An arginine on a helix, flanked by acidic loops and small hydrophobic patches, marks this site on glutaminyl-peptide cyclotransferase from a flowering plant. The binder is a nanobody, and each chain is numbered sequentially. Every structure here, like every gain, loss or tie, is a computational estimate rather than a measurement.

Target: MQFEKFTHQMKDGWGLATDENVLFGSDGTSTLYLINHQNFKVIGKHIVTYNGREVNNLNELEYINGEVWANVWQTDCIARISPKDGTLLGWVLLQNLRENLVRAGNNGIDVLNGIAWDCAKKRIFVTGKHWPKLYEIKLHQVNQTVKSGVIEQLCLRELAIFTKS

Starting nanobody: QVQLVETGGGLVQPGGSLRLSCTASGFFFEYFSMHWVRQAPGKGLEWLSSIGGGDGAASYADSVKGRFTISRDNAKNTLYLQMNSLQPDDTAVYFCARGWIIGGRVPNGYWGQGTQVTVSS

The arginine is the target's R98, which meets the binder's CDR3. Each variant is made from the best design so far, the incumbent, and compared with it.

## Variant 1

Q: Is binding to the target enhanced by Y31F+I101R?

A: No, predicted binding is essentially unaltered, and the start remains the incumbent. In CDR1, F31 keeps the backbone hydrogen bond to target Q95 and the packing against V150, but loses V146 and L154. In CDR3, R101 still bonds to target R98 through its backbone, which needs no particular side chain. Binder G53 gains a backbone bond to target N96.

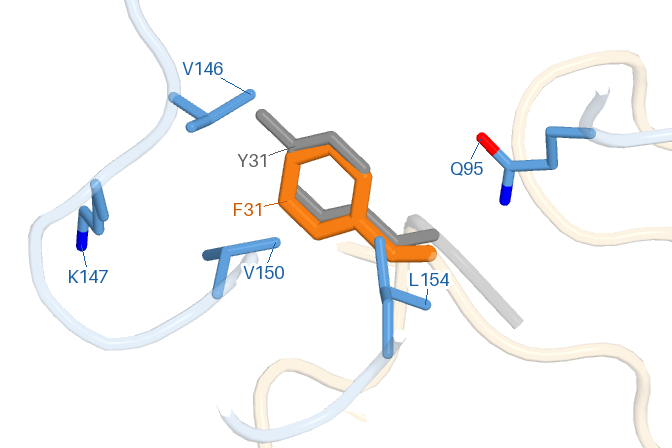
Y31F beside target Q95, V146, V150 and L154, with the old side chain gray, the new one orange and target residues blue. Throughout, dashed lines are the polar contacts of just the one model drawn; some don't hold up in repeat predictions, and the text doesn't count them.

## Variant 2

Q: Evaluate W100L: better binder, worse binder, or equivalent?

A: A better binder by prediction, and the new incumbent. The CDR3 tryptophan spans target Q74, T75, D76, R98 and V111, whereas leucine touches only T75 and D76. Elsewhere, binder W47 reaches target N107 and binder G53 bonds to target E99, although binder A57 loses its bond to target R103. The smaller side chain may let the nanobody settle differently.

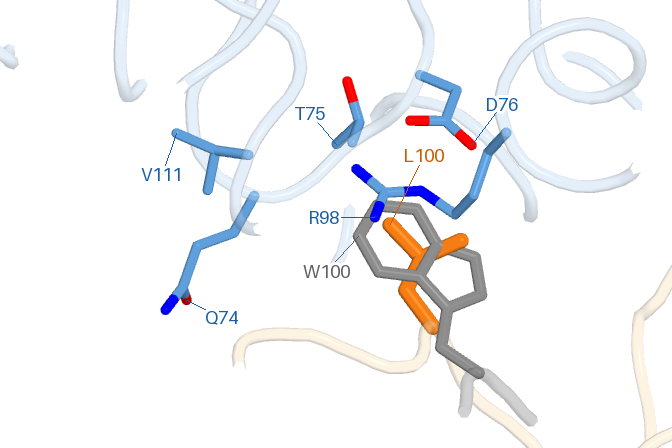
W100L among target Q74, T75, D76, R98 and V111.

## Variant 3

Q: If we swap in F28M, does the binder hold onto the target any differently?

A: Yes, it is predicted to lose much of its hold. In CDR1, methionine keeps the backbone bond to target Q153 and touches K147 and V150, but gives up the ring's packing against G149 and Q153. A flat ring probably covers this surface better than a flexible chain.

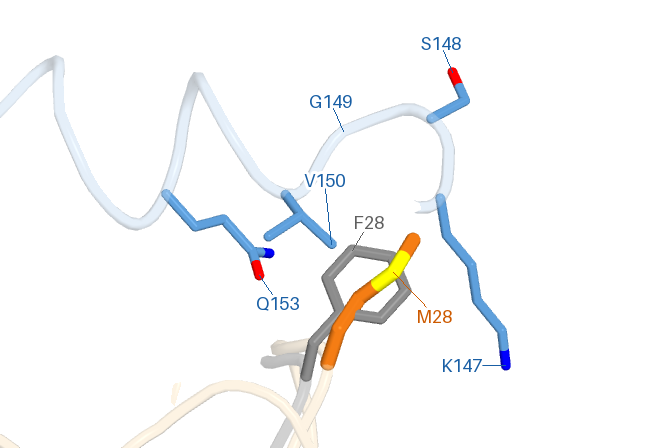
F28M beside target K147, G149, V150 and Q153.

## Variant 4

Q: Does F32R+G104S enhance binding?

A: No, predicted binding is greatly diminished, and the complex cannot be modelled reliably. In the incumbent, CDR1's F32 rests against target Q153 and L154, while CDR3's G104 bonds backbone to backbone with target N107. Burying a charge or crowding the glycine position could each be responsible.

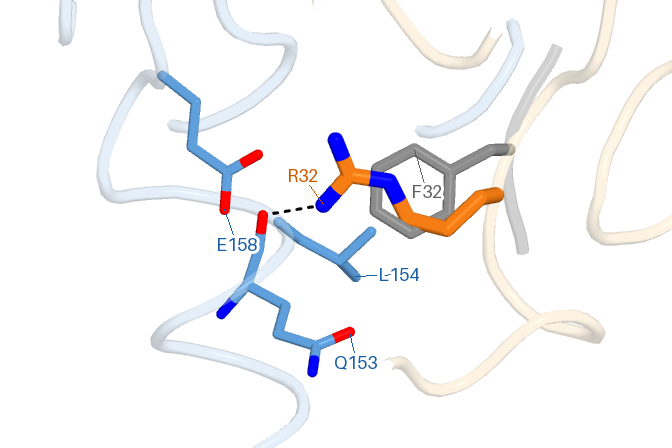
F32R near target Q153, L154 and E158.

## Variant 5

Q: Is Y31L a better binder, a worse binder, or equivalent?

A: A far worse binder, as computed. The incumbent's tyrosine lies against target V146 and V150 and hydrogen-bonds with Q95 and the K147 backbone. Leucine yields no dependable placement. Since phenylalanine is tolerated in variant 1, the aromatic ring seems to matter more than the hydroxyl.

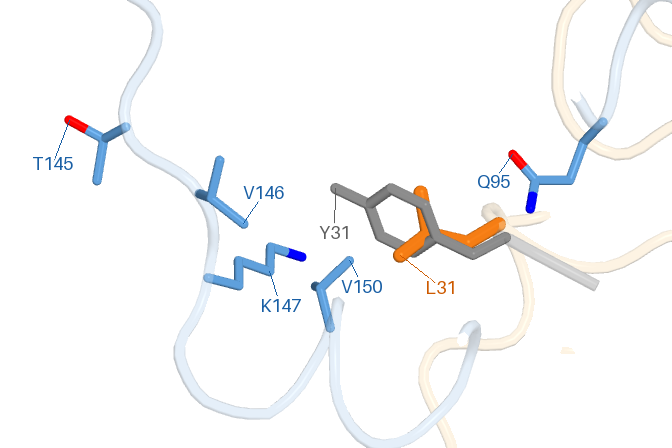
Y31L near target Q95, V146, K147 and V150.

## Variant 6

Q: With F32Y swapped in, does the binder's hold change?

A: Yes, its predicted hold falls sharply. Phenylalanine sits against target Q153 and L154, but with tyrosine the binding arrangement becomes uncertain. This patch may offer an added hydroxyl neither room nor a hydrogen-bond partner.

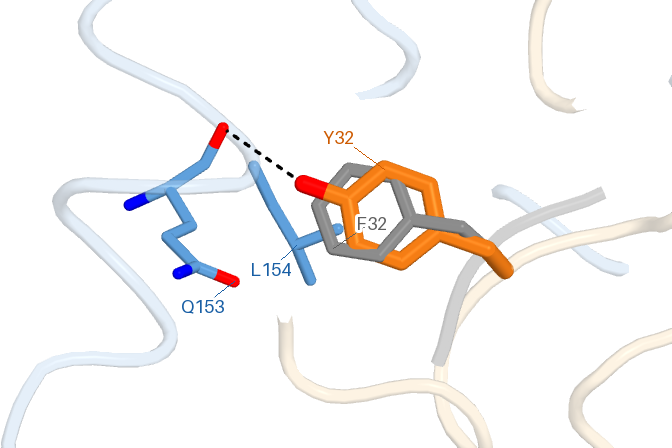
F32Y beside target Q153 and L154.

## Variant 7

Q: Is binding enhanced by S59L+G103N?

A: No, modelled binding is diminished. In CDR2, S59 only grazes target V102 and N107, while leucine presses against V102 and R103. In CDR3, N103 keeps glycine's backbone bond to target I109. However, binder W47 and G53 lose their respective contacts with target N107 and E99, which may outweigh the added packing. Neither mutation can be blamed alone.

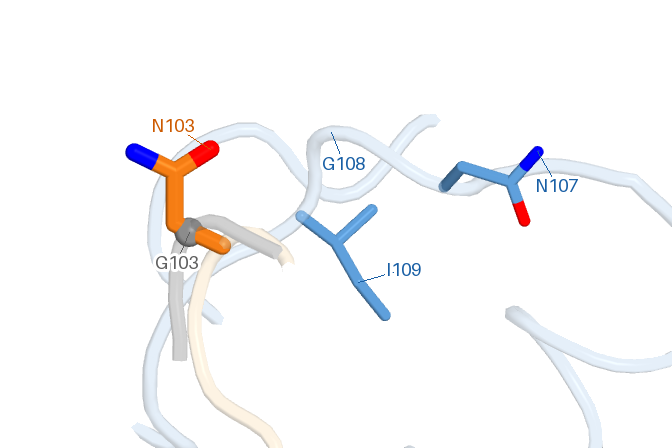
G103N beside target N107, G108 and I109.

## Variant 8

Q: Evaluate A57G+G103L: better, worse, or equivalent?

A: A better predicted binder, so both mutations join W100L in the incumbent. L103 retains the backbone bond to target I109 and adds packing against D110. In CDR2, G57 gives up most of alanine's contact with target R103. Binder D55 loses its salt bridge to that arginine but also escapes the like charge of target E99. Either mutation, or both, could supply the gain.

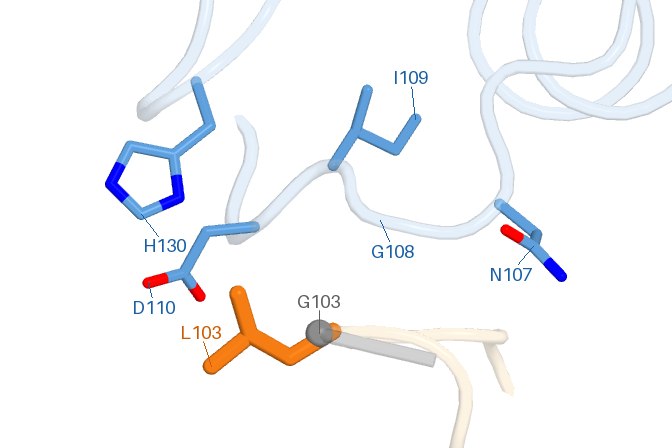
G103L near target N107, I109, D110 and H130.

## Variant 9

Q: If we swap in L100Y, does the binder hold on differently?

A: Yes, it is expected to hold far less well. Tyrosine adds contact with target Q74 and a hydrogen bond to the T75 backbone, but drops leucine's contact with D76. Binder Y31 and G53 lose bonds to target K147 and E99, and binder N108 leaves target R157. Together with the tryptophan result, this suggests that a bulky ring here unsettles the wider interface.

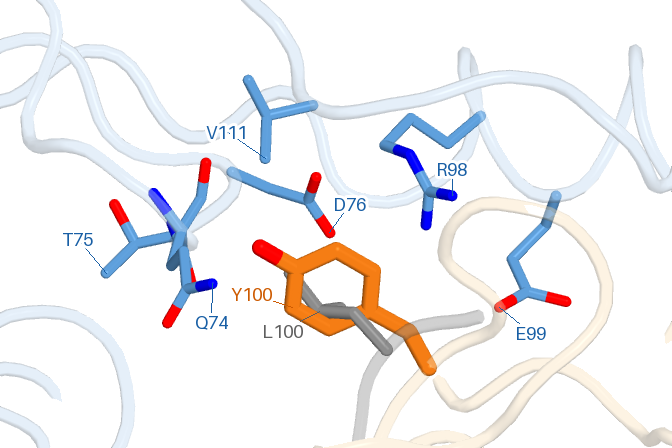
L100Y among target Q74, T75, D76 and R98.

## Variant 10

Q: Does S33I+G57K enhance binding to the target?

A: No, computed binding is diminished. CDR1's S33 hydrogen-bonds to target E99, whereas isoleucine can only lean against it, and binder G53 loses its bond to E99 too. Binder K57 lies against target R103, and binder D55 regains both its salt bridge and its closeness to target E99. Depriving that carboxylate of polar partners is a plausible cost, though the mutations are not tested separately.

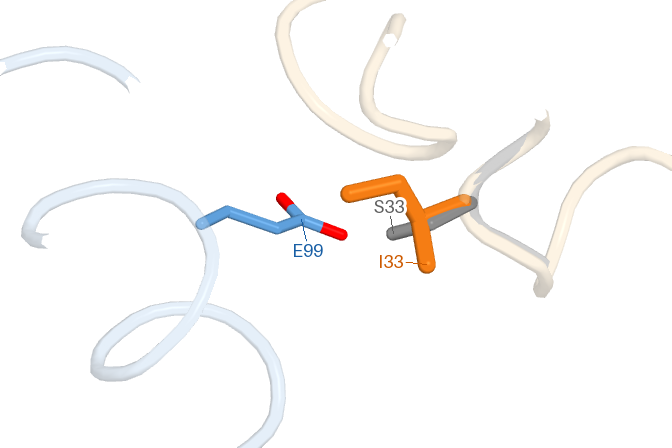
S33I beside target E99.

## Variant 11

Q: Does F27I make a better binder, a worse one, or an equivalent one?

A: A far worse one by prediction, with no trustworthy model of the complex. CDR1's F27 only brushes target Q153, so its contacts do not explain the loss. The ring may instead support the loop's shape.

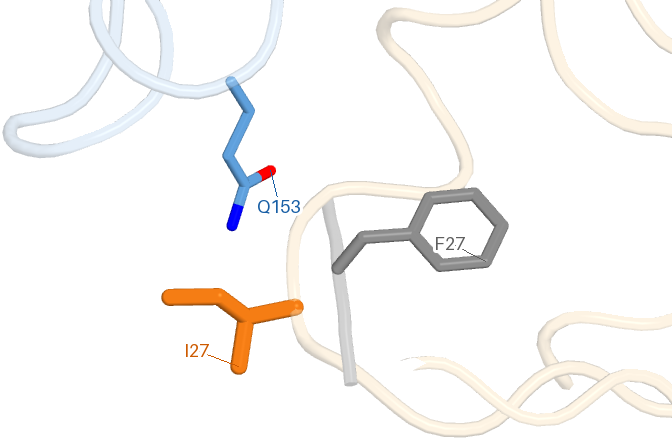
F27I laid onto the earlier design's pose, near target Q153.

## Variant 12

Q: Does swapping in Y31E change the binder's hold?

A: Yes, the predicted hold is much weaker, and no clear binding mode emerges. Tyrosine covers target V146, K147 and V150 and bonds to the K147 backbone. Despite the nearby lysine, glutamate is probably a poor substitute for a ring on this largely nonpolar surface.

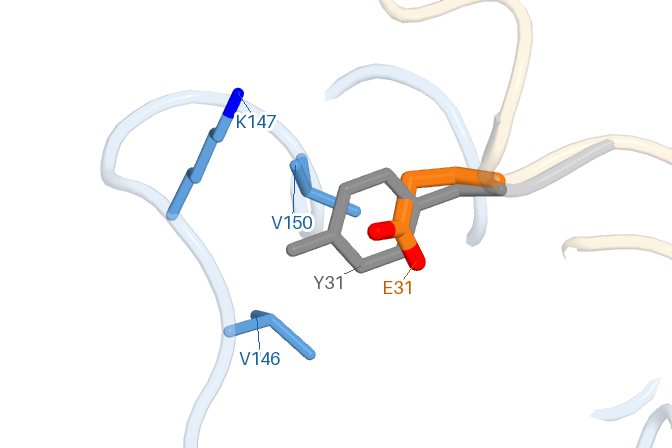
Y31E laid onto the earlier design's pose, beside target V146, K147 and V150.

## Variant 13

Q: Is binding to the target enhanced by I101L?

A: Yes, predicted binding is enhanced, and this variant becomes the incumbent. Both isomers make a backbone bond to target R98 and nestle against V102 and N107, so the contacts leave the gain unexplained. Branching farther from the backbone may ease the fit.

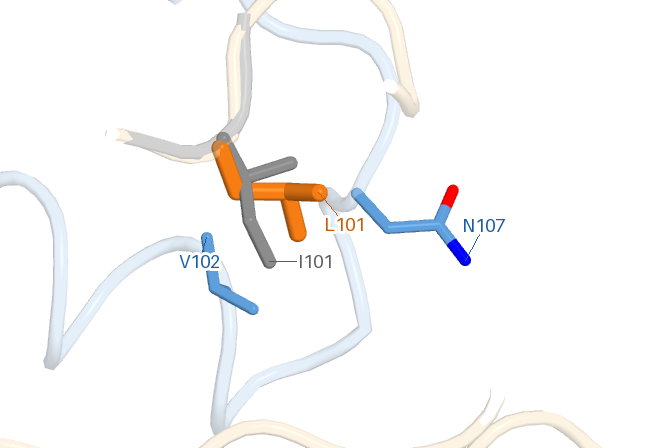
I101L beside target V102 and N107.

## Variant 14

Q: Evaluate F28Y+Y31K: better binder, worse binder, or equivalent?

A: A far worse binder as modelled, with its position on the target unresolved. The incumbent's F28 and Y31 together cover target V146, K147, G149, V150 and Q153. The loss fits the other variants lacking a ring at binder position 31, so the effect of F28Y alone remains unknown.

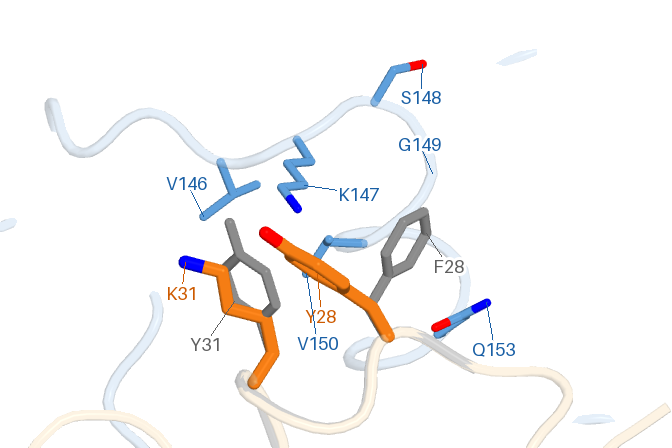
F28Y+Y31K laid onto the earlier design's pose, near target V146, K147, G149, V150 and Q153.

## Variant 15

Q: If we swap in I102V, does the binder hold on any differently?

A: Yes, it is predicted to lose hold. CDR3's isoleucine reaches target D110 and V111, while the shorter valine reaches only D110. A new hydrogen bond from binder Y110 to target E158 apparently fails to repay the lost hydrophobic contact.

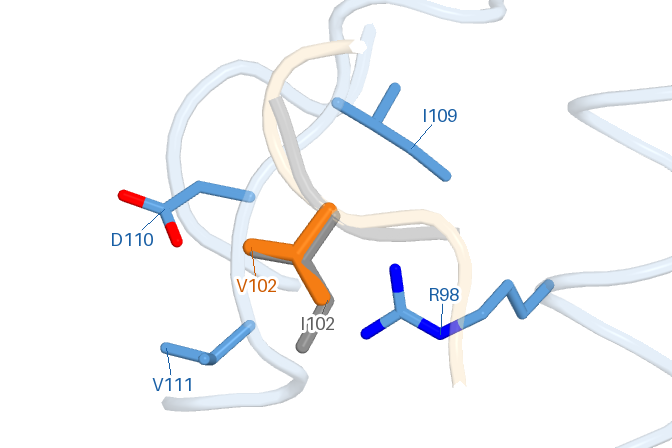
I102V near target R98, I109, D110 and V111.

## What this target wants

The best design overall carries A57G+W100L+I101L+G103L. It is predicted to bind far better than the start, and its interface is modelled with confidence.

Final nanobody: QVQLVETGGGLVQPGGSLRLSCTASGFFFEYFSMHWVRQAPGKGLEWLSSIGGGDGGASYADSVKGRFTISRDNAKNTLYLQMNSLQPDDTAVYFCARGLLILGRVPNGYWGQGTQVTVSS

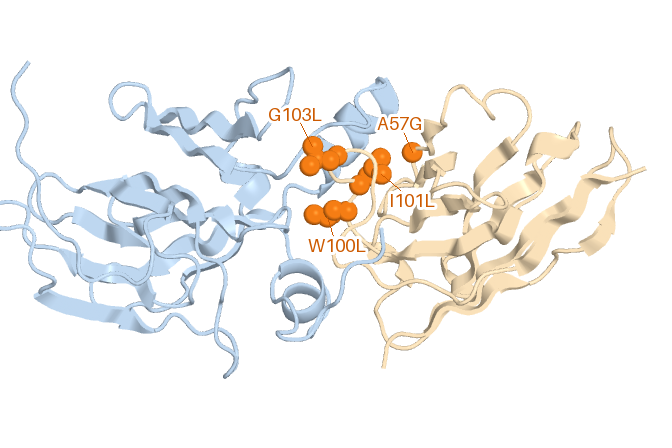
The whole final complex, with the target pale blue, the binder pale orange and side chains that differ from the start as orange spheres.

The predictions favor an aromatic CDR1: F28, Y31 and F32 against the target stretch from V146 to L154, with F27 retained beside them. Target E99 appears to prefer hydrogen-bond partners, supplied by binder S33 and the G53 backbone.

In CDR3, they favor aliphatic side chains: L100 against target T75, D76 and R98, L101 against target V102 and N107, and I102 reaching target V111. Binder L103, favored together with G57, and G104 make backbone bonds to target I109 and N107.

They argue against large aromatics at binder position 100, removing CDR1's rings, adding a hydroxyl at 32 and shortening 102. Extra local contact is a poor guide when contacts elsewhere are lost with it.